# Substitutions in a minibinder against cobalt-precorrin-8 methylmutase

The target is cobalt-precorrin-8 methylmutase from *Methanothermobacter thermautotrophicus*.

Target sequence: MMGASTGQGYEIARKSREIVRELISEDISSLGPAEVAIVERIVHSTADPEYARITEFSQGFVDEALRSLRSSGGILTDIEMVRAGISHPSRCYIREPAVRELAEKRDITRAAASMEYAASQGFRGIVVIGNAPTALMKVIELTLEGLMDARAVIGVPVGFVGAAESKEALRGTEIPHMITRGPKGGTPVAVAAANALIALSKDKEV

Starting binder sequence: SEYGISLEEAKELLKEFGPNEKEVMKKAVNELEKKDKEELKKVLKVLIAYLDSKYGKAGKFINDEIEKVIKEGTEESYEELKELIEENFDIN

The two are predicted to dock like this:
């Protein structure tokens, strides 16, 4: 639609997808079709084929995420950039005045407080963490305590301080999830993964 | 736009700053704190080009705020943009 003419733009996009698939073919050989679609979108979005090696999925992640989307489950993000990039209605509470007050009261980050706030509002659905390790740790805590119904978690915070650790913590749980190992992650990864799931949710026979 | 350099000029400045996102964001925060209006405008135009190129739709709301800072230049606008950068990026 936007950004490309029908003929030339379509051919450029098709060739770009083919190039990506060739670059990552060995790394995706053990993944199912839906997981491949997610990884391809991430690699295309980031221009970084390493994501094919470092992206990990818990057993059943795609099934749980799609079930949630198809049953009117919501999408919750840790930061506004991720919400703004997702092609489906989603929620981000980080700038809510009540979240600022809660963060001060609990002496925690606003990103973490936004997860606690969402839980208090009865949030149920997919949680997308694209930046903040503290938000991911809070989601794990709330979900394991039964206070949040996180049906699936896209846990891809970025950076050298806390991100890898929070993703390893998520990996060690029974919460359906995907992560990217190490410090790599961020908004482009989170948006790509969420939008891939949204597109897949519209294909009943995937 | 209104701030006196083209998107193409901003892209050339982006090559000068390099591709490291953390460094771009740290530079922007530092200039918001220094309040040297001419240097700040240069850095913010680089940031616009960077966000548009890398984030597209996801970065638009930040670019809208950047344009507000360039146009108005108030203390409140500086603090709002600094907060947005710190909220949305790892600048540690």
């Amino acid at each position: 639609m936007m950004g490309a003419s029908t003929g030339q733009g379509y051919e450029i996009a098709r060739k770009s997808r083919e190039i990506v698939r060739e670059l990552i073919s060995e790394d995706i050989s053990s993944l199912g079709p839906a997981e491949v679609a997610i990884v391809e979108r991430i690699v295309h979005s980031t221009a970084d084929p390493e994501y094919a090696r470092i992206t990990e999925f818990s057993q059943g992640f795609v099934d749980e995420a799609l079930r949630s989307l198809r049953s009117s489950g919501g999408i919750l993000t840790d930061i506004e950039m991720v919400r703004a990039g997702i092609s489906h209605p989603s929620r981000c509470y980080i700038r809510e005045p009540a979240v600022r007050e809660l963060a001060e009261k609990r002496d925690i980050t606003r990103a973490a407080a936004s997860m606690e706030y969402a839980a208090s509002q009865g949030f149920r659905g997919i949680v997308v963490i694209g930046n903040a390790p503290t938000a991911l740790m809070k989601v794990i805590e709330l979900t394991l305590e039964g206070l949040m119904d996180a049906r699936a978690v896209i846990g891809v915070p970025v950076g050298f301080v806390g991100a890898a650790e929070s993703k390893e913590a998520l990996r060690g749980t029974e919460i359906p999830h995907m992560i990217t190992r190490g410090p790599k992650g961020g908004t482009p990864v989170a948006v790509a993964a969420a939008n891939a799931l949204i597109a897949l949710s519209k294909d009943k026979e995937v | 736009s209104e701030y006196g350099i083209s998107l193409e000029e901003a892209k050339e400045l982006l090559k000068e700053f390099g591709p490291n996102e953390k460094e771009v964001m740290k530079k922007a925060v530092n200039e918001l704190e220094k309040k040297d209006k001419e240097e700040l405008k240069k850095v913010l135009k680089v940031l616009i080009a960077y966000l548009d190129s890398k984030y597209g739709k996801a970065g638009k709301f930040i670019n809208d705020e950047i344009e507000k800072v360039i146009k108005e230049g108030t203390e409140e606008s500086y603090e709002e943009l600094k907060e947005l950068i710190e909220e949305n990026f790892d600048i540690n």

All structures and binding changes here are computational predictions, not experimental observations.

## 1. p.Lys60Glu and p.Phe61Val

For the variant with p.Lys60Glu and p.Phe61Val, we expect stronger binding than for the starting design. Both positions lie in binder helix 4. Val61 rests against target Glu80, Met81 and Ala84 just as phenylalanine does, suggesting that a compact hydrophobic group is enough for this patch. Position 60 has no lasting target contact with either charge, although an indirect contribution is possible. This variant becomes the reference, the best design so far and the basis for further substitutions.

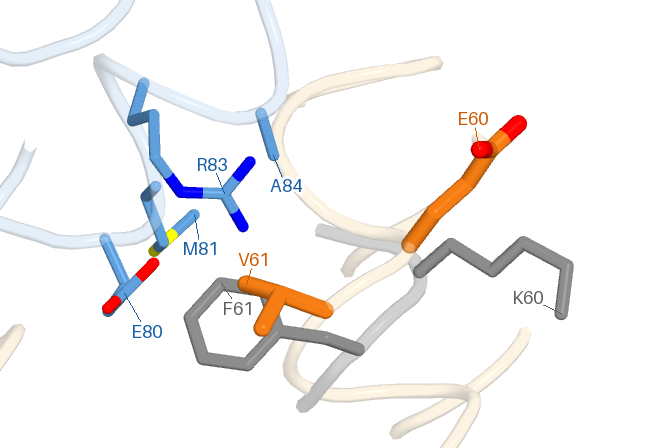
Substitutions p.Phe61Val and p.Lys60Glu, with old side chains in gray, new ones in orange, and target Glu80, Met81, Arg83 and Ala84 in blue. In every panel, a dashed line is a polar contact in that particular model; the text goes by what most predictions agree on, which may be fewer bonds.

## 2. p.Ala58Tyr and p.Leu84Glu

Due to p.Ala58Tyr and p.Leu84Glu, the predicted interaction is severely undermined. In the reference, Ala58 in helix 4 grazes target Met81, Ala84, Gly85, Thr187 and Val191, while binder Leu84 in helix 5 lies against target Arg95. The variant cannot be placed reliably on the target. A rigid aromatic ring may crowd the first site, or glutamate may give up useful nonpolar packing at the second. Neither substitution is kept.

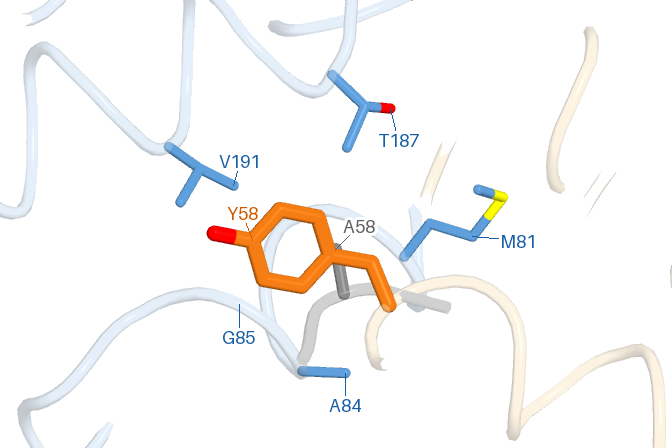
Substitution p.Ala58Tyr with target Met81, Ala84, Gly85, Thr187 and Val191.

## 3. p.Ala58Met and p.Asn88Ile

Against the target, the variant with p.Ala58Met and p.Asn88Ile is predicted to perform far worse than the reference, and it is dropped. No dependable binding arrangement emerges. In the reference, Asn88 in helix 5 sits against target Met81 and hydrogen-bonds to its backbone. An isoleucine side chain cannot make that bond, a plausible cause, though this trial alone cannot separate it from the larger side chain at binder position 58.

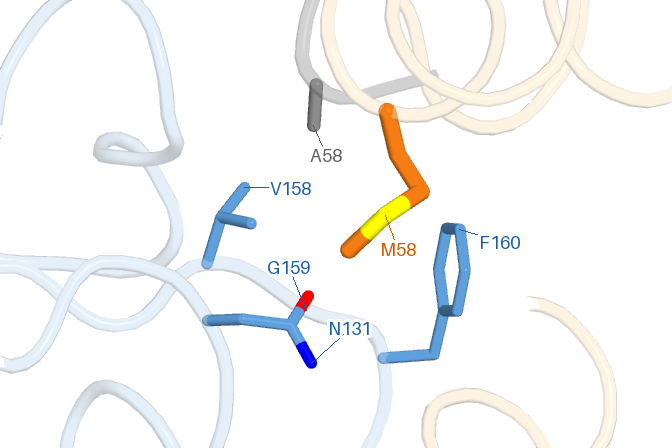
Substitution p.Ala58Met, with the old binder overlaid on the new pose, and target Asn131, Val158, Gly159 and Phe160.

## 4. p.Ala58Asn and p.Gly59Ile

The variant with p.Ala58Asn and p.Gly59Ile is predicted to bind the target much worse, so the reference stands. Both original residues are small and only brush the target, binder Gly59 doing so at target Met81. The variant's placement is uncertain. An amide may suit this largely nonpolar surface poorly, and branched isoleucine may need more room than glycine leaves.

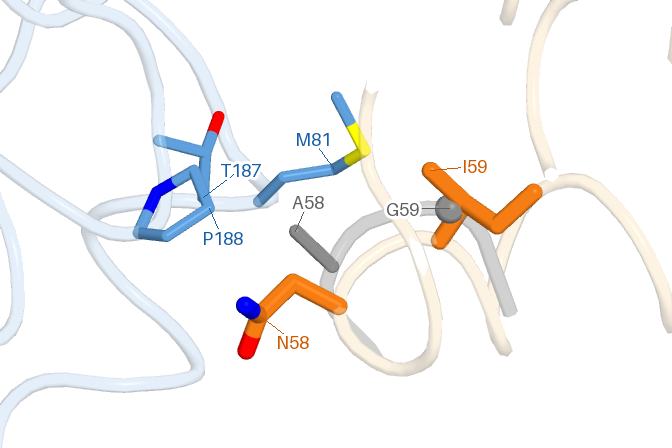
Substitutions p.Ala58Asn and p.Gly59Ile, with the old binder overlaid on the new pose, and target Met81, Thr187 and Pro188.

## 5. p.Ala58Met and p.Glu87Asp

With p.Ala58Met and p.Glu87Asp, the binder is predicted to hold the target more firmly, and both join the reference. Flexible Met58 packs against target Val191, which alanine hardly reaches. In helix 5, the shorter Asp87 retains the salt bridge to target Arg110 but gives up packing there and the bridge to target Arg95. It also contacts target Ile94 and has a backbone hydrogen bond to target Asn131. Binder Tyr55 and Val61 lose contact with target Thr187 and Ala84, respectively.

Either substitution could supply the gain. Since methionine is acceptable here, p.Asn88Ile becomes the likelier cause of the loss in trial 3.

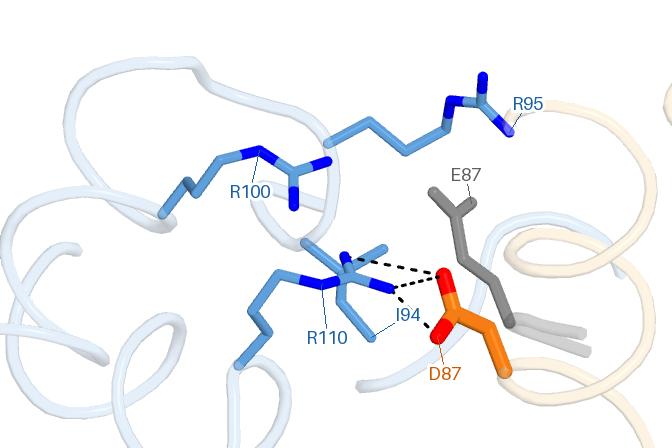
Substitution p.Glu87Asp with target Ile94, Arg95, Arg100 and Arg110.

## 6. p.Phe89Tyr and p.Asp90Glu

As far as predicted binding goes, p.Phe89Tyr with p.Asp90Glu is highly detrimental. In the reference, loop residue Phe89 leans on target Met81, and its neighbor Asp90 skims target Asn131, Val158, Gly159 and Phe160. The added hydroxyl or the longer acid may be hard to accommodate, but there is no trustworthy complex to check this against. Both are discarded.

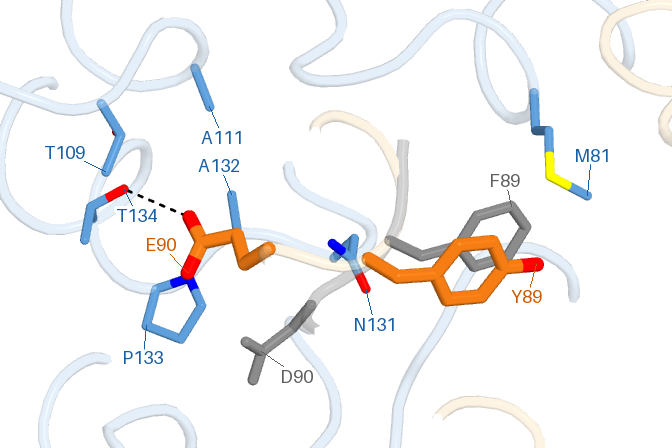
Substitutions p.Asp90Glu and p.Phe89Tyr, with the old binder overlaid on the new pose, and target residues including Met81, Thr109 and Asn131.

## 7. p.Glu65Ile

For the p.Glu65Ile variant, we expect weaker binding than for the reference, which is retained. Binder Glu65 in helix 4 only just reaches target Arg95, and isoleucine makes no persistent contact. Binder Glu83 and Asp87 gain salt bridges to that arginine, but Asp87 loses its backbone hydrogen bond to target Asn131. Binder Val61 and Asn88 also stop packing against target Met81 and Ile79, respectively, so the cost may be indirect.

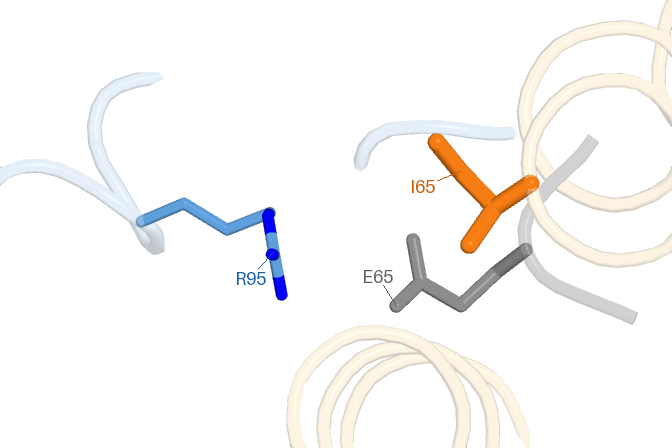
Substitution p.Glu65Ile with target Arg95.

## 8. p.Glu80Lys and p.Asp87Glu

Due to p.Glu80Lys and p.Asp87Glu, the modelled interaction is greatly weakened, and neither is kept. Binder Glu80 in helix 5 forms a salt bridge with target Arg95, whereas lysine lays a positive charge against that arginine. Repulsion is a likely contributor. Binder Glu87 bridges to both target Arg95 and Arg110, but it also reverses part of the favorable pair from trial 5. In addition, binder Val61 comes away from target Glu80 and Met81.

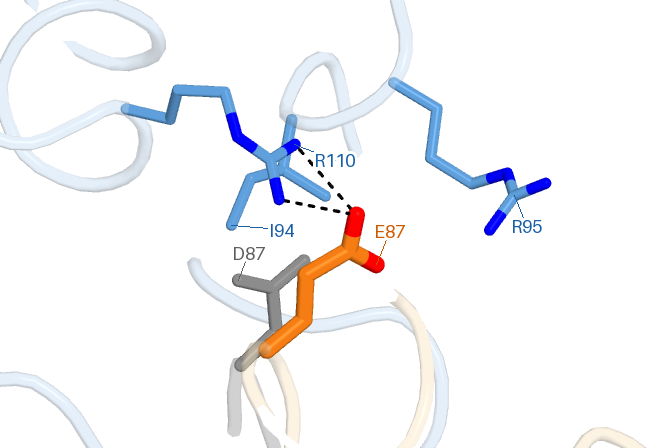
Substitution p.Asp87Glu with target Ile94, Arg95 and Arg110.

## 9. p.Asp90Asn

The p.Asp90Asn variant is predicted to bind the target better and becomes the reference. In the binder's loop, Asp90 has only glancing contacts, while Asn90 hydrogen-bonds to the backbone of target Val158. The two side chains are similar in size, but the neutral amide can donate a hydrogen bond and is easier to take out of water, which probably explains the gain. Binder Val61 also regains contact with target Ala84, while binder Asn88 loses a hydrogen bond to the backbone of target Glu80.

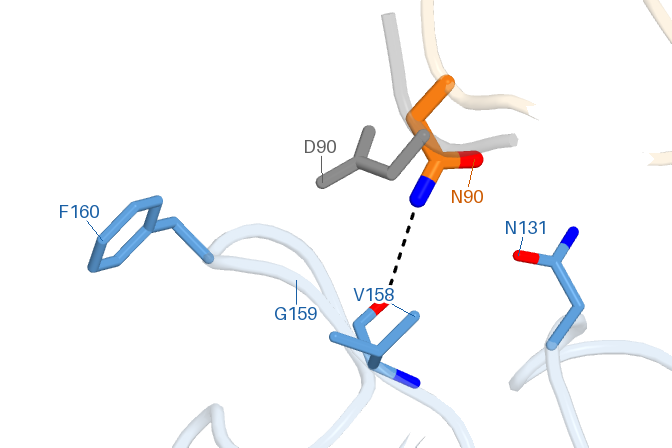
Substitution p.Asp90Asn with target Asn131, Val158, Gly159 and Phe160.

## 10. p.Ser53Leu and p.Glu65Ile

With p.Ser53Leu and p.Glu65Ile, the binder is expected to hold the target about as firmly, and the reference is unchanged. Position 53 in helix 3 has no stable target contact before or after. Binder Glu65 now has a salt bridge to target Arg95, which isoleucine reduces to a slight touch. Binder Glu80 takes over from binder Leu84 in packing against that arginine. The contacts do not explain why this pair is tolerated when p.Glu65Ile alone is unfavorable in trial 7.

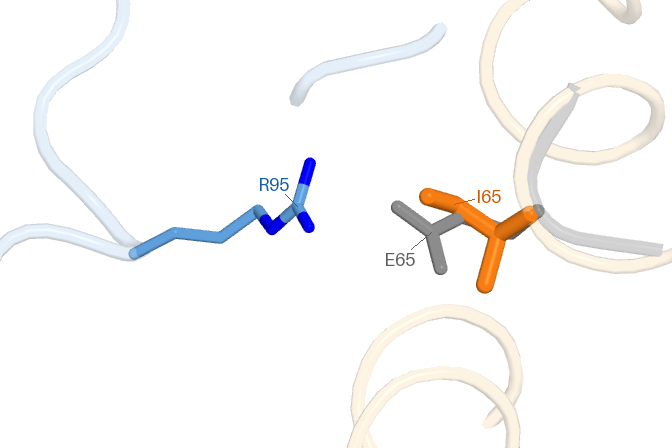
Substitution p.Glu65Ile shown with target Arg95.

## 11. p.Glu16Gln and p.Gly59Ala

As far as predicted binding goes, p.Glu16Gln with p.Gly59Ala is roughly neutral, and neither is carried forward. Position 16 in helix 1 does not engage the target in either form, and Ala59 brushes target Met81 as glycine does. Nearby contacts shift: binder Met58, for example, trades target Thr187 and Pro188 for Gly85. An extra methyl group seems to fit, with gains and losses about balanced.

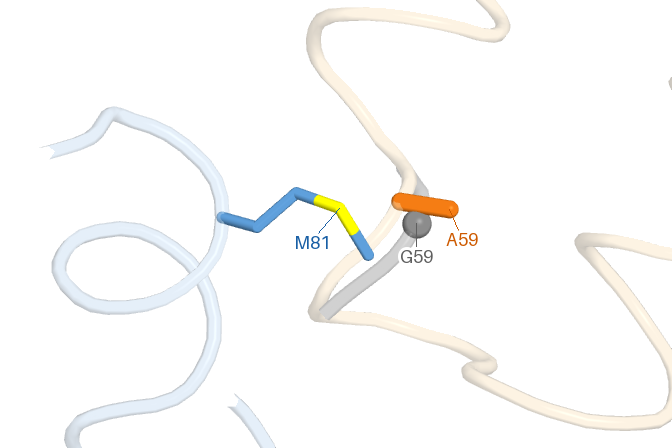
Substitution p.Gly59Ala with target Met81.

## 12. p.Lys57Phe and p.Glu65Trp

For the variant with p.Lys57Phe and p.Glu65Trp, we expect far weaker binding, so the reference stays. Binder Lys57 in helix 4 lightly touches target Ala84, Ile86 and Ser87, and binder Glu65 pairs with target Arg95. The variant finds no convincing position on the target. Trial 10 suggests that losing the salt bridge is not sufficient explanation, so the bulk of either aromatic ring, or the loss of lysine's charge, may matter.

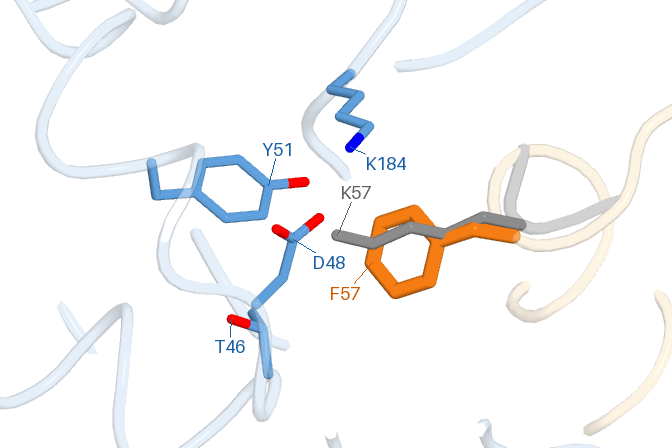
Substitution p.Lys57Phe, with the old binder overlaid on the new pose, and target Thr46, Asp48, Tyr51 and Lys184.

## 13. p.Glu31Leu

After p.Glu31Leu, the computed interaction is essentially undisturbed. Neither glutamate nor leucine at this helix 2 position makes a sustained target contact, which probably explains why removing the charge matters little. The reference keeps Glu31.

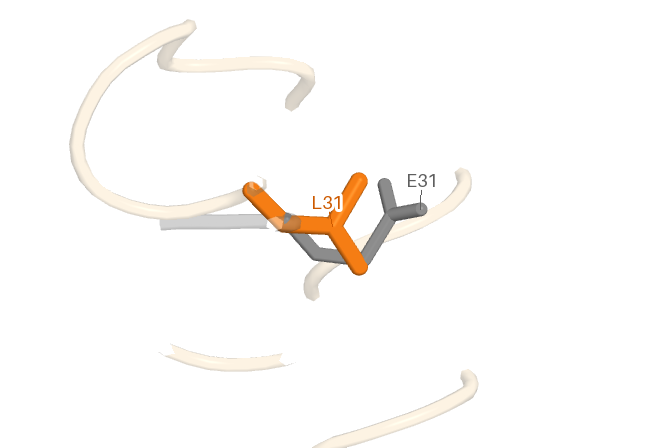
Substitution p.Glu31Leu, with no target residue near enough to draw.

## 14. p.Glu31Tyr and p.Val61Leu

Against the target, the variant with p.Glu31Tyr and p.Val61Leu is predicted to perform worse than the reference, and it is set aside. Binder position 31 again stays out of the interface. Val61 covers target Glu80, Met81 and Ala84, while the longer leucine keeps only the first of these and reaches target Arg95. Binder Met58 gains target Met81 but loses Pro188. A poorer fit at position 61 is the likelier cause, although it is not tested alone.

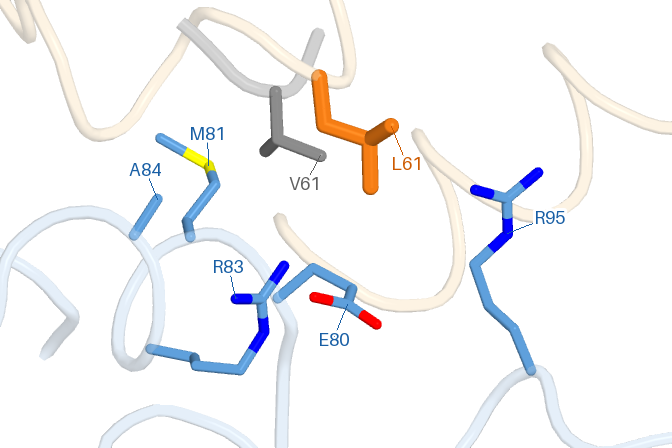
Substitution p.Val61Leu with target Glu80, Met81, Arg83, Ala84 and Arg95.

## 15. p.Met58Glu and p.Asp87Glu

The variant with p.Met58Glu and p.Asp87Glu is predicted to bind far worse and is not adopted. Its bound structure is uncertain. In the reference, Met58 lies across target Thr187, Pro188 and Val191, none of which offers a positive charge to balance a carboxylate. Lengthening binder Asp87 could also disturb its fit beside target Ile94 and Arg110.

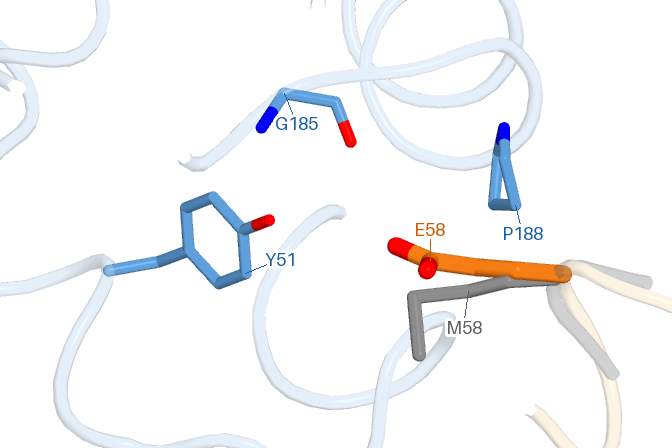
Substitution p.Met58Glu, with the old binder overlaid on the new pose, and target Tyr51, Gly185 and Pro188.

## 16. p.Val61Met and p.Glu65Asp

With p.Val61Met and p.Glu65Asp, the binder is predicted to hold the target much less firmly. Like leucine, Met61 keeps target Glu80 but loses target Met81 and Ala84. Binder Asp65 preserves the salt bridge to target Arg95, though its shorter reach may constrain helix 4. New hydrogen bonds from binder Asn88 and Asn90 to the target backbone apparently do not offset the lost packing. The reference is retained.

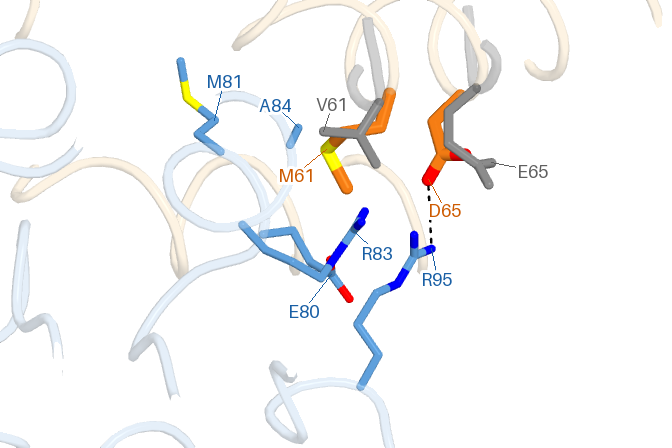
Substitutions p.Val61Met and p.Glu65Asp with target Glu80, Met81, Arg83, Ala84 and Arg95.

## 17. p.Met58Ser and p.Asp87Gln

As far as predicted binding goes, p.Met58Ser with p.Asp87Gln is detrimental, and both are dropped. Binder Ser58 contacts target Met81 and hydrogen-bonds to its backbone, but lacks methionine's packing against target Thr187, Pro188 and Val191. Neutral Gln87 in the binder keeps the contacts with target Ile94 and Asn131 but cannot form the salt bridge to Arg110. Either loss could account for the result.

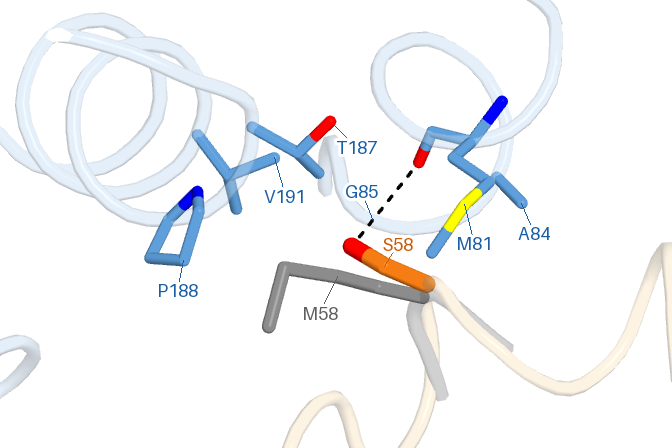
Substitution p.Met58Ser with target Met81, Ala84, Gly85, Thr187, Pro188 and Val191.

## 18. p.Tyr55Trp and p.Leu84Tyr

For the variant with p.Tyr55Trp and p.Leu84Tyr, we expect much weaker binding, so the reference stands. Locally, both residues gain contacts: Trp55 in helix 3 adds target Thr187 to Met81 and Pro188, and binder Tyr84 adds a hydrogen bond to target Glu80. However, binder Met58 shifts from target Thr187 and Pro188 toward Met81, Ala84 and Gly85, and binder Val61 loses target Ala84. The larger side chains may displace more valuable packing than they add.

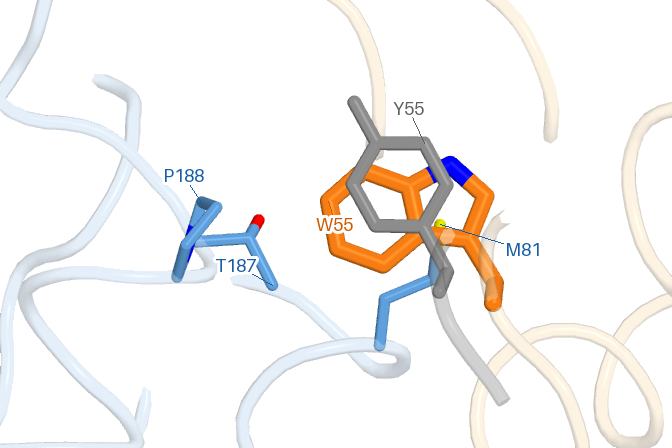
Substitution p.Tyr55Trp with target Met81, Thr187 and Pro188.

## Final design and what the predictions favor

The best design is the reference from trial 9, which carries p.Ala58Met, p.Lys60Glu, p.Phe61Val, p.Glu87Asp and p.Asp90Asn. It is predicted to bind far better than the starting design, and its interface is modelled with confidence.

Final binder sequence: SEYGISLEEAKELLKEFGPNEKEVMKKAVNELEKKDKEELKKVLKVLIAYLDSKYGKMGEVINDEIEKVIKEGTEESYEELKELIEDNFNIN

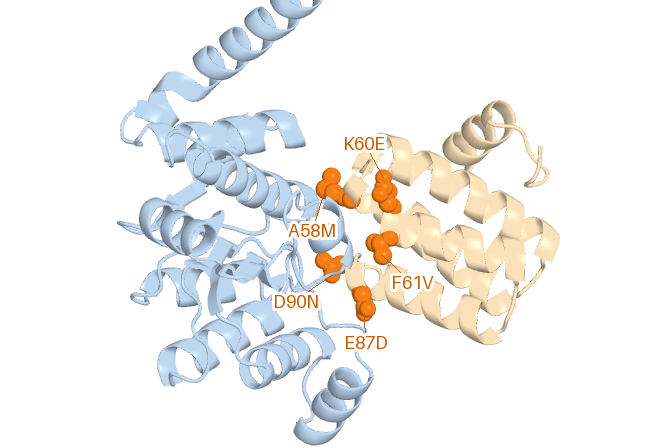
The final complex, with the target in pale blue, the binder in pale orange, and side chains that differ from the start as orange spheres.

The predictions favor close packing around target Met81, supplied by binder Tyr55, Val61, Ile62, Asn88 and Phe89. Compact valine appears to suit position 61, while position 58 appears to prefer flexible, nonpolar methionine, which reaches target Thr187, Pro188 and Val191.

They also favor acids facing the target's arginines. Binder Glu65 pairs with target Arg95, binder Glu83 with target Arg100 and Arg110, and binder Asp87 with target Arg110, while binder Leu84 adds nonpolar packing. Amides suit the target's backbone, with binder Asn88 and Asn90 bonding to target Met81 and Val158, respectively. Of the retained substitutions, only p.Asp90Asn has a predicted benefit shown in isolation.

The cautions rest on paired substitutions and are therefore tentative. In the binder, the predictions disfavor a positive charge at 80, polar or aromatic residues at 58, longer side chains at 61, loss of the amide at 88, and added aromatic bulk at 55, 57, 65 or 84. Overall, they favor preserving the packing around target Met81 and Pro188 over adding contacts that disturb it.